How does a small protein grip a surface that mixes greasy side chains with exposed backbone and acidic groups? Nonpolar patches favor burial, while polar groups need new partners once they lose their water. The site here belongs to prostaglandin reductase 2 isoform X3, from Euteleostomi. All structures and changes in binding below are computed predictions, not laboratory measurements.

Target sequence: MLLVQRVVLNSRPGTDEEPVPGHFRVEEAIVGPFLKEGQVLVRTLFLSVDPYMRCRMNDDTGAEYLAPWGLSECVDGGGVGVVELSRCESLSVDDMVTSFNWHWQTQCLMDEKLLQKFSTG

Starting 70-residue minibinder: MEIEEVEYSEDGDYLRIKFYNPETGKSFYKAFLRFGGKSDFEELRKANEKNLKRFSEEEREIILLLLNKI

Modelled complex:
Amino acid sequence: MLLVQRVVLNSRPGTDEEPVPGHFRVEEAIVGPFLKEGQVLVRTLFLSVDPYMRCRMNDDTGAEYLAPWGLSECVDGGGVGVVELSRCESLSVDDMVTSFNWHWQTQCLMDEKLLQKFSTG
Amino acid sequence: MEIEEVEYSEDGDYLRIKFYNPETGKSFYKAFLRFGGKSDFEELRKANEKNLKRFSEEEREIILLLLNKI
């Protein structure tokens, strides 16, 4: 079992309210120890921030394809990390991977379908 | 999506990936900021200055604050 830290949505700003740090909360969570078939454990190394993420703080994002973040749910977006454990054939330990569905969490269990491997060479 | 380019900053504080979508024939860059580093807000802003220009000042401040809370 792994103790991780993650960023969750704590409260929603009003429509015209500027976001403040209190709208988010860092909390501890437990991950693992069991990987399902097709999963990997990744360590988060880099996270992306994109303008559409401000809309996800609202309970109505203004776009059907863009789901709001839930209150007390871990926020997510683009991410890059390294595979630490693997239960899938396509990904191996030490592979560098990226996803558009990366939780803001120090280590994550992720389905291989969400991940794309890349080379640093 | 296909990955066409990967570029690390010299100091390792950010990573940039060029993605190519074969269905649309278009490419785009996405910048990724180091997670859980010691960098404070100003160091992160410096490291990602060009990419952070695309966000409002308020969005940039909150984003970098979140990176520092972890």

Every replacement is made in the parent, the best binder so far, which stays in place until a variant beats it.

Problem: Binder Ile62 rests on target Pro19. What does shortening it with p.Ile62Ala do?

Solution: Predicted binding is about unchanged. Ala62 meets target Asp50 and Pro51, and binder Phe41 reaches target Val26, which may compensate.

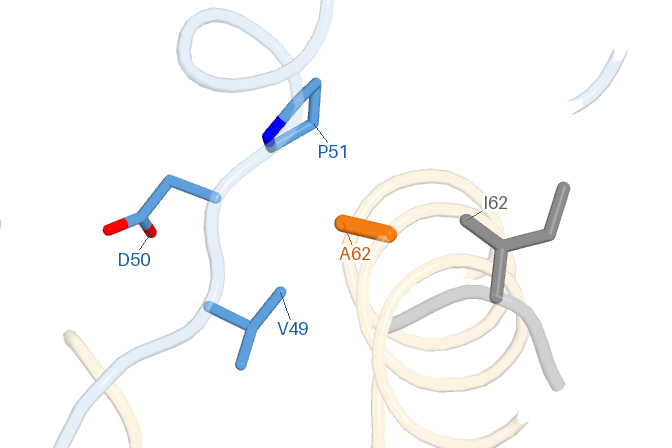
p.Ile62Ala, with the parent laid onto the new pose, the old side chain gray, the new one orange and target Val49, Asp50 and Pro51 blue. Only one of the repeated predictions is pictured each time, with dashes for its possible hydrogen bonds; the discussion ignores those that don't recur across predictions.

Problem: Binder Tyr8 touches target Phe46 and Thr120, Phe32 covers target Phe46 to Ser48 and Gly78 to Val80, Phe35 lies around target Leu45, and Leu66 meets target Phe24. What follows from p.Tyr8Asn, p.Phe32Met, p.Phe35Lys and p.Leu66Trp?

Solution: The variant scores far below the parent, and its pose shifts. Asn8 loses steady contact, Met32 keeps only target Phe46 and Val80, and Lys35 loses a backbone hydrogen bond. These losses probably outweigh Trp66 reaching target Trp104.

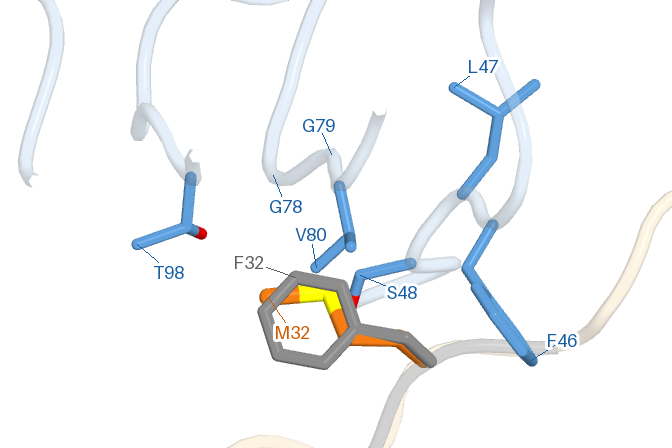
p.Phe32Met beside target Phe46, Leu47, Ser48 and Val80.

Problem: Binder Tyr14 grazes target Phe46. Does p.Tyr14Lys matter?

Solution: It scores about level with the parent. Lys14 is equally peripheral, which probably explains the tolerance.

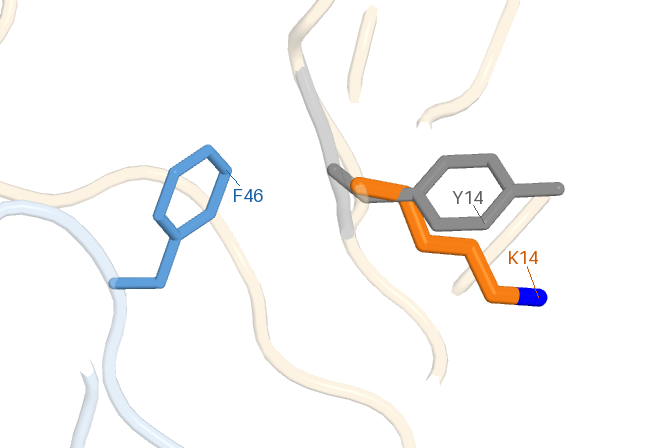
p.Tyr14Lys near target Phe46.

Problem: Binder Glu2 brushes target Gln116, Phe35 lies around target Leu45, Phe55 covers target Val49 to Pro51, and Ile70 touches target Val7. How do p.Glu2Gln, p.Phe35Tyr, p.Phe55Tyr and p.Ile70Tyr fare?

Solution: They are predicted to impair binding severely, and the binder cannot be placed reliably. Burying new hydroxyls may be costly, but no single cause can be identified.

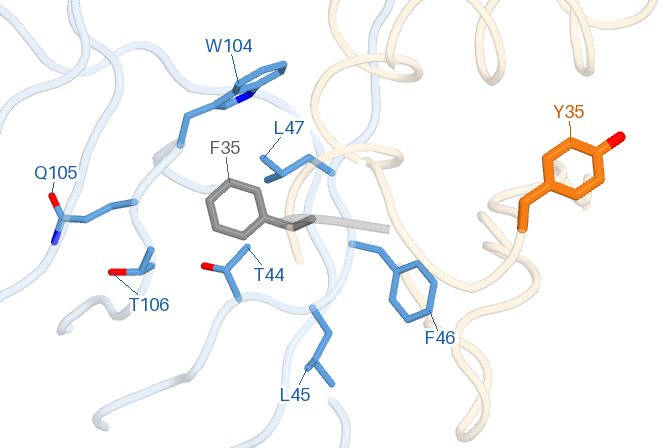
p.Phe35Tyr laid onto the parent's pose, near target Thr44, Leu45, Leu47 and Gln105.

Problem: Binder Leu33 pairs its backbone with target Leu47, and Leu66 meets target Phe24. What about p.Leu33Lys with p.Leu66Val?

Solution: The pair is predicted to diminish binding. Both interactions persist, so the contacts leave the decline unexplained.

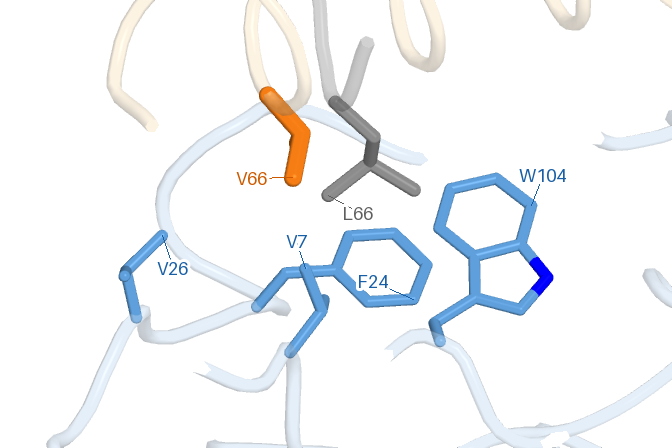
p.Leu66Val near target Val7, Phe24 and Trp104.

Problem: Binder Glu2 brushes target Gln116, while Phe55 covers target Val49 to Pro51. What do p.Glu2Asp and p.Phe55Thr change?

Solution: Predicted binding holds steady. Thr55 makes no lasting contact, suggesting that the ring is dispensable.

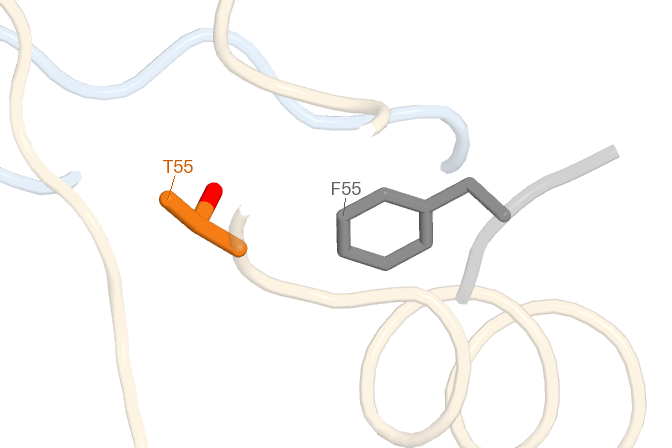
p.Phe55Thr, with the parent laid onto the new pose and no target residue close enough to draw.

Problem: Binder Tyr8 touches target Phe46 and Thr120, Asp13 and Tyr14 skim target Phe46, and Leu66 meets target Phe24. Where do p.Tyr8Phe, p.Asp13Asn, p.Tyr14Phe and p.Leu66Ile lead?

Solution: The prediction is a near tie. Ile66 switches to target Trp104 and the others keep their contacts, as seems reasonable for conservative replacements.

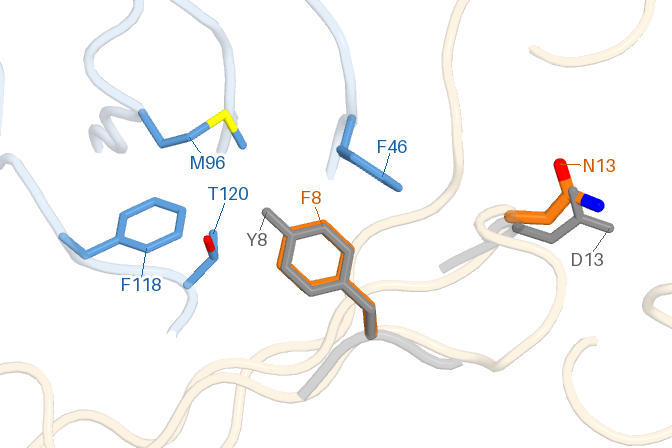
p.Tyr8Phe and p.Asp13Asn near target Phe46, Phe118 and Thr120.

Problem: Leu33, in the binder's third strand, shares a backbone hydrogen bond with target Leu47. What is the effect of p.Leu33Tyr?

Solution: The variant comes out even in the prediction. Tyr33 keeps the hydrogen bond, probably because it needs no side-chain atoms.

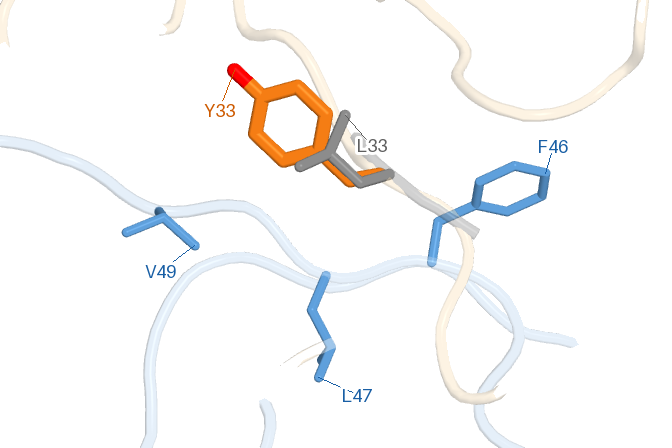
p.Leu33Tyr beside target Phe46, Leu47 and Val49.

Problem: Binder Ile62 touches target Pro19 and Ile63 target Val49, with Tyr8 on target Phe46 and Phe55 over target Val49 to Pro51. What comes of p.Tyr8Phe, p.Phe55Met, p.Ile62Val and p.Ile63Phe?

Solution: The variant is predicted to improve binding and becomes the parent. Phe8 and Met55 keep the old contacts, Val62 covers target Pro19 to Pro21 and Phe24, and Phe63 reaches target Phe24, Val49, Met53 and Trp69. Binder Asn51 also hydrogen-bonds to target Asp50. Filling that hydrophobic cluster with a ring plausibly helps, though the replacements arrive together.

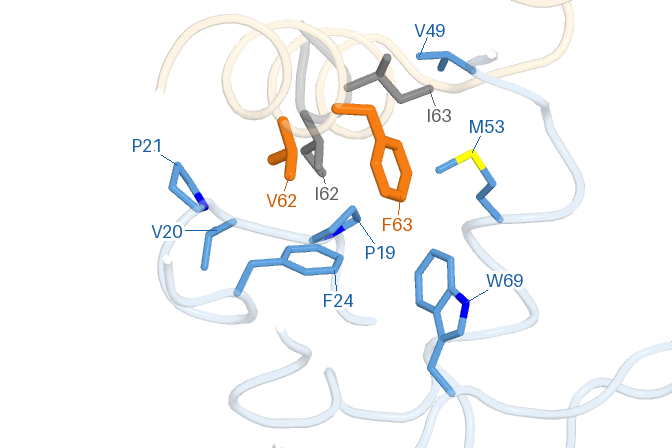
p.Ile63Phe and p.Ile62Val among target Pro19, Phe24, Val49, Met53 and Trp69.

Problem: Phe35, in a binder loop, lies against target Thr44, Leu47, Gln105 and Thr106. How does p.Phe35Leu compare?

Solution: It is predicted to boost binding and is carried forward. Leu35 gives up target Gln105 and Thr106, gains target Phe46 and keeps the backbone hydrogen bond to target Leu45. The smaller nonpolar side chain may sit more comfortably against this strand.

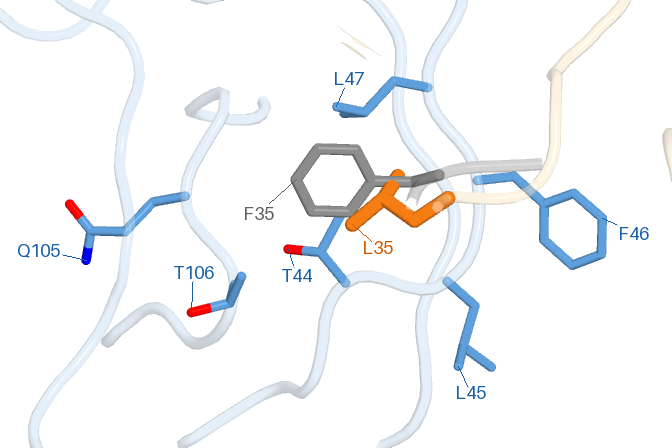
p.Phe35Leu beside target Thr44 to Leu47, Gln105 and Thr106.

Problem: Binder Val6 rests on target Phe118, and Leu66 now meets target Val7, Phe24 and Trp104. What happens with p.Val6Ala and p.Leu66Ile?

Solution: Predicted binding barely moves. Both keep their partners, and Ala6 adds target Thr120 and a backbone hydrogen bond to target Gly121. Binder Phe63 loses a contact with target Trp104, so gains and losses may cancel.

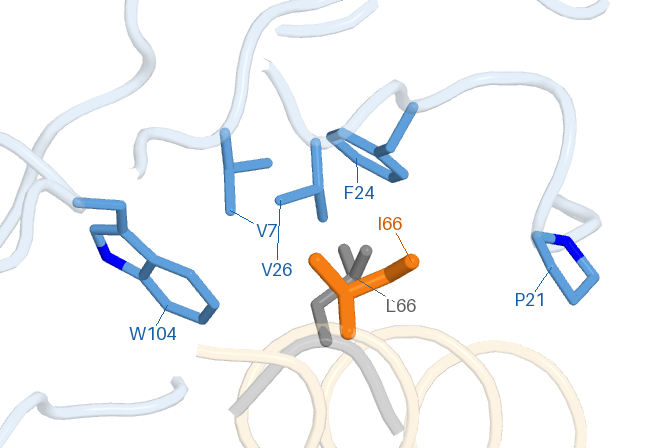
p.Leu66Ile among target Val7, Phe24 and Trp104.

Problem: Binder Asp13 skims target Phe46, Leu52 grazes target Val49, and Phe63 and Leu66 share the cluster around target Phe24 and Trp104. What results from p.Asp13Glu, p.Leu52Phe, p.Phe63Gln and p.Leu66Ala?

Solution: This variant comes out behind in the prediction. Glu13 stays peripheral and Phe52 settles on target Val49, but Gln63 loses target Phe24, Trp69 and Trp104, and Ala66 retains only target Phe24. Uncovering the aromatic cluster is the likely cost.

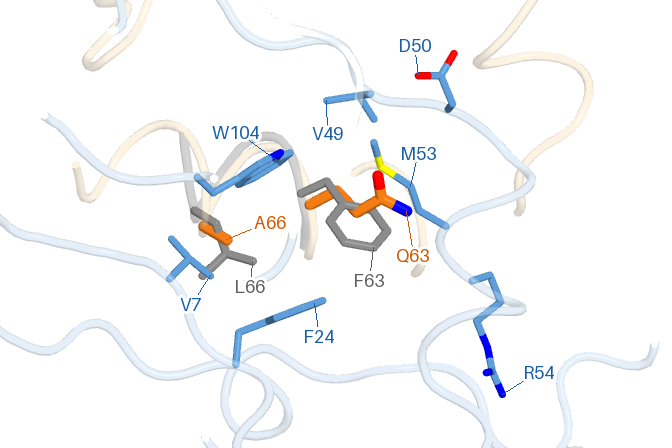
p.Phe63Gln and p.Leu66Ala near target Phe24, Val49, Met53 and Trp104.

Problem: Binder Phe32 spans target Phe46 to Ser48 and Gly78 to Val80, while Val62 covers target Pro19 to Pro21 and Phe24. What if they trade side chains through p.Phe32Val and p.Val62Phe?

Solution: The swap is predicted to diminish binding sharply. Val32 no longer reaches target Gly78 and Gly79, and Phe62 finds no new partner. Glycines leave room for a ring to lie close, so valine may leave a gap, although crowding at binder position 62 could also contribute.

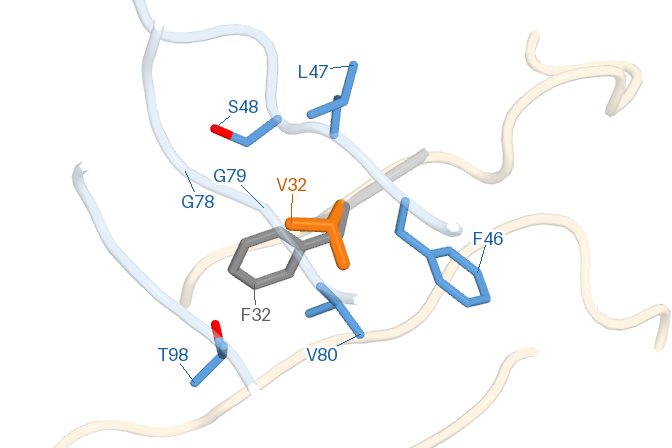
p.Phe32Val beside target Phe46 to Ser48 and Gly78 to Val80.

Problem: Binder Tyr14 brushes target Phe46, and Leu44, in the first helix, grazes target Val49. How do p.Tyr14Phe and p.Leu44Ile fare?

Solution: They score alongside the parent. Phe14 remains marginal and Ile44 has no lasting contact, so little seems to be at stake.

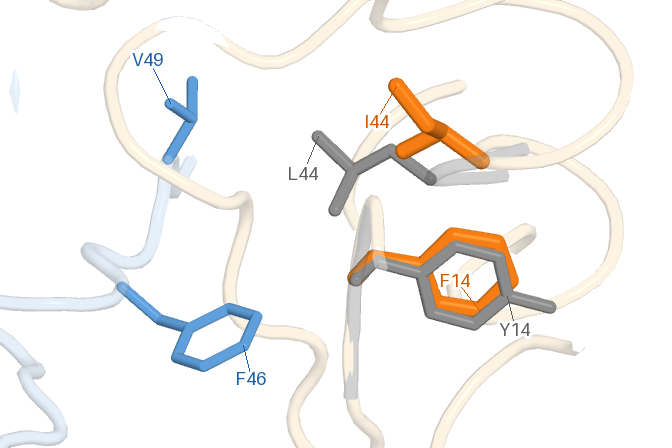
p.Tyr14Phe and p.Leu44Ile with target Phe46 and Val49.

Problem: Met55, in a binder loop, lies over target Val49, Asp50 and Pro51. What does p.Met55Tyr bring?

Solution: It is predicted to impair binding. Tyr55 keeps those partners, but binder Arg54 leaves target Pro51 and binder Ser56 loses its hydrogen bond to target Glu18. The rigid, hydroxyl-bearing ring may displace its neighbors.

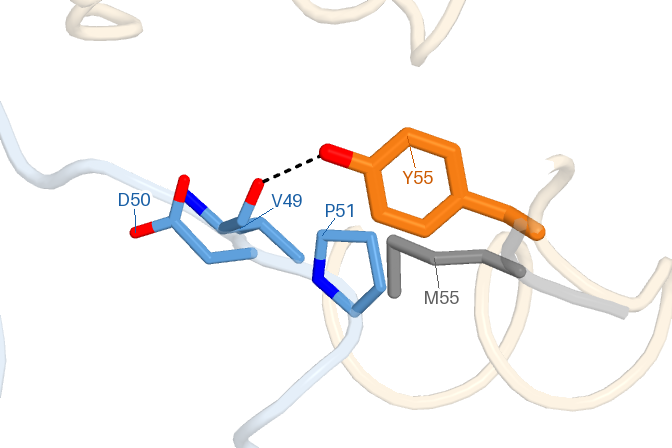
p.Met55Tyr over target Val49, Asp50 and Pro51.

Problem: In the binder's second helix, Leu52 grazes target Val49 and Arg54 rests on target Pro51. Where do p.Leu52Ala and p.Arg54Leu lead?

Solution: The variant comes out ahead in the prediction and becomes the parent. Ala52 makes no steady contact, while Leu54 stays on target Pro51. An uncharged side chain may suit the nonpolar proline ring better, but no new contact explains the gain, and neither replacement is tested alone.

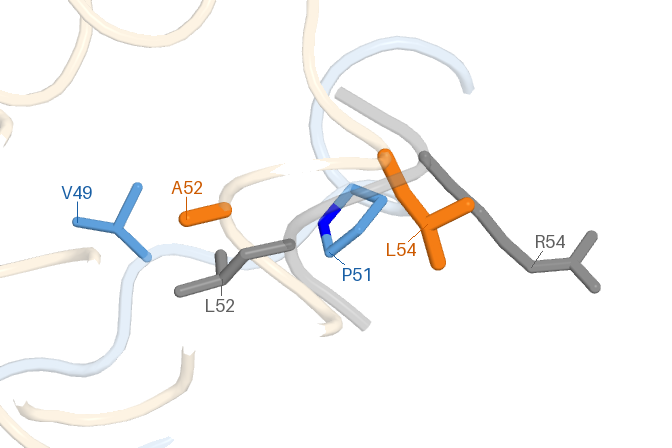
p.Arg54Leu and p.Leu52Ala near target Val49 and Pro51.

Problem: Binder Ile17 touches target Thr98 and Phe118, Lys30 forms a salt bridge with target Asp50, Leu33 pairs with target Leu47, and Val62 covers target Pro19 to Pro21 and Phe24. What follows from p.Ile17Leu, p.Lys30His, p.Leu33Trp and p.Val62Leu?

Solution: Together they score below the parent. Leu17 and Leu62 keep their partners and Trp33 adds target Val49, but His30 trades the salt bridge for hydrogen bonds to target Ser48 and Asp50. Histidine is mostly neutral, so the lost charge pairing is one plausible cause.

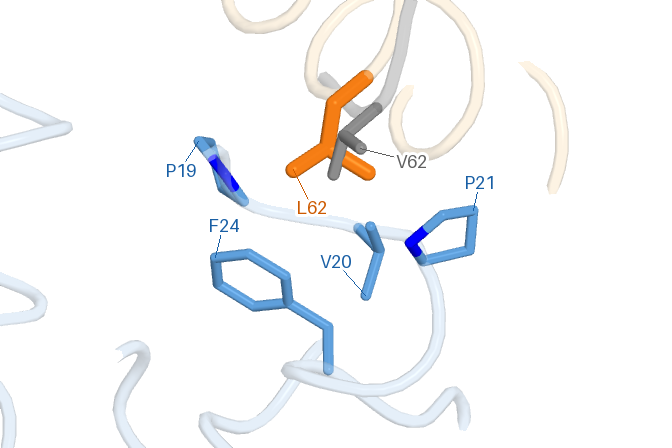
p.Val62Leu beside target Pro19, Val20, Pro21 and Phe24.

Problem: Binder Val62 sits against target Pro19 to Pro21 and Phe24. What does one more carbon, through p.Val62Ile, do?

Solution: Predicted binding stays about the same. Ile62 meets the same residues, suggesting that either branched side chain fits.

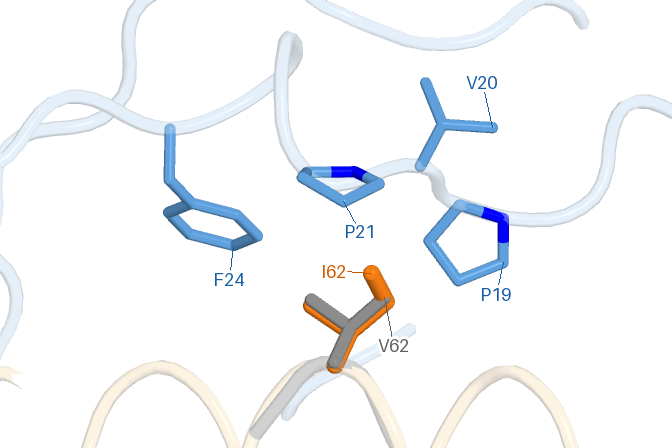
p.Val62Ile beside target Pro19, Val20, Pro21 and Phe24.

The best design carries p.Tyr8Phe, p.Phe35Leu, p.Leu52Ala, p.Arg54Leu, p.Phe55Met, p.Ile62Val and p.Ile63Phe. It scores far above the starting binder, with a confidently predicted interface.

Final sequence: MEIEEVEFSEDGDYLRIKFYNPETGKSFYKAFLRLGGKSDFEELRKANEKNAKLMSEEEREVFLLLLNKI

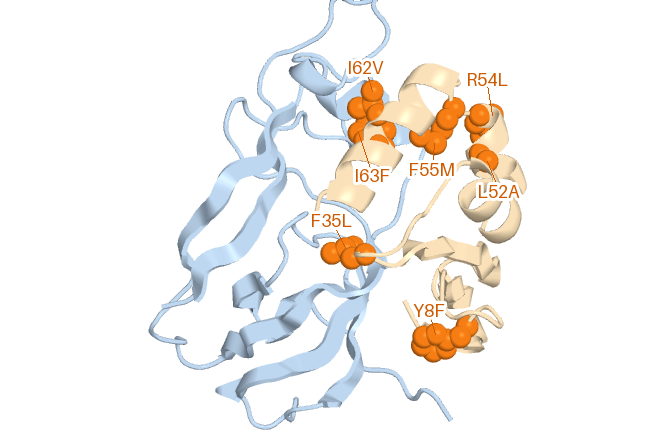
The final complex, with the target pale blue, the binder pale orange and side chains that differ from the start as orange spheres.

What, then, does this target want? The predictions favor a binder strand and loop whose backbone, at positions 31, 33 and 35, hydrogen-bonds to target Ser48, Leu47 and Leu45. Alongside it they favor a ring at binder position 32 that reaches target Gly78 and Gly79, and leucine at 35, the only gain traced to a single replacement. On the binder's third helix they favor valine or isoleucine at 62, phenylalanine at 63 and leucine or isoleucine at 66, covering the cluster around target Phe24. Near target Asp50 and Pro51 they appear to favor binder Lys30 for the charge, with nonpolar Leu54 and Met55.

The predictions disfavor tyrosine in place of binder Met55. With less certainty, because the replacements come in groups, they also disfavor shrinking binder Phe32, putting polar groups at 35 or 63, shortening Leu66 and removing the charge at 30. Peripheral binder positions such as 14 tolerate change but offer no predicted gain.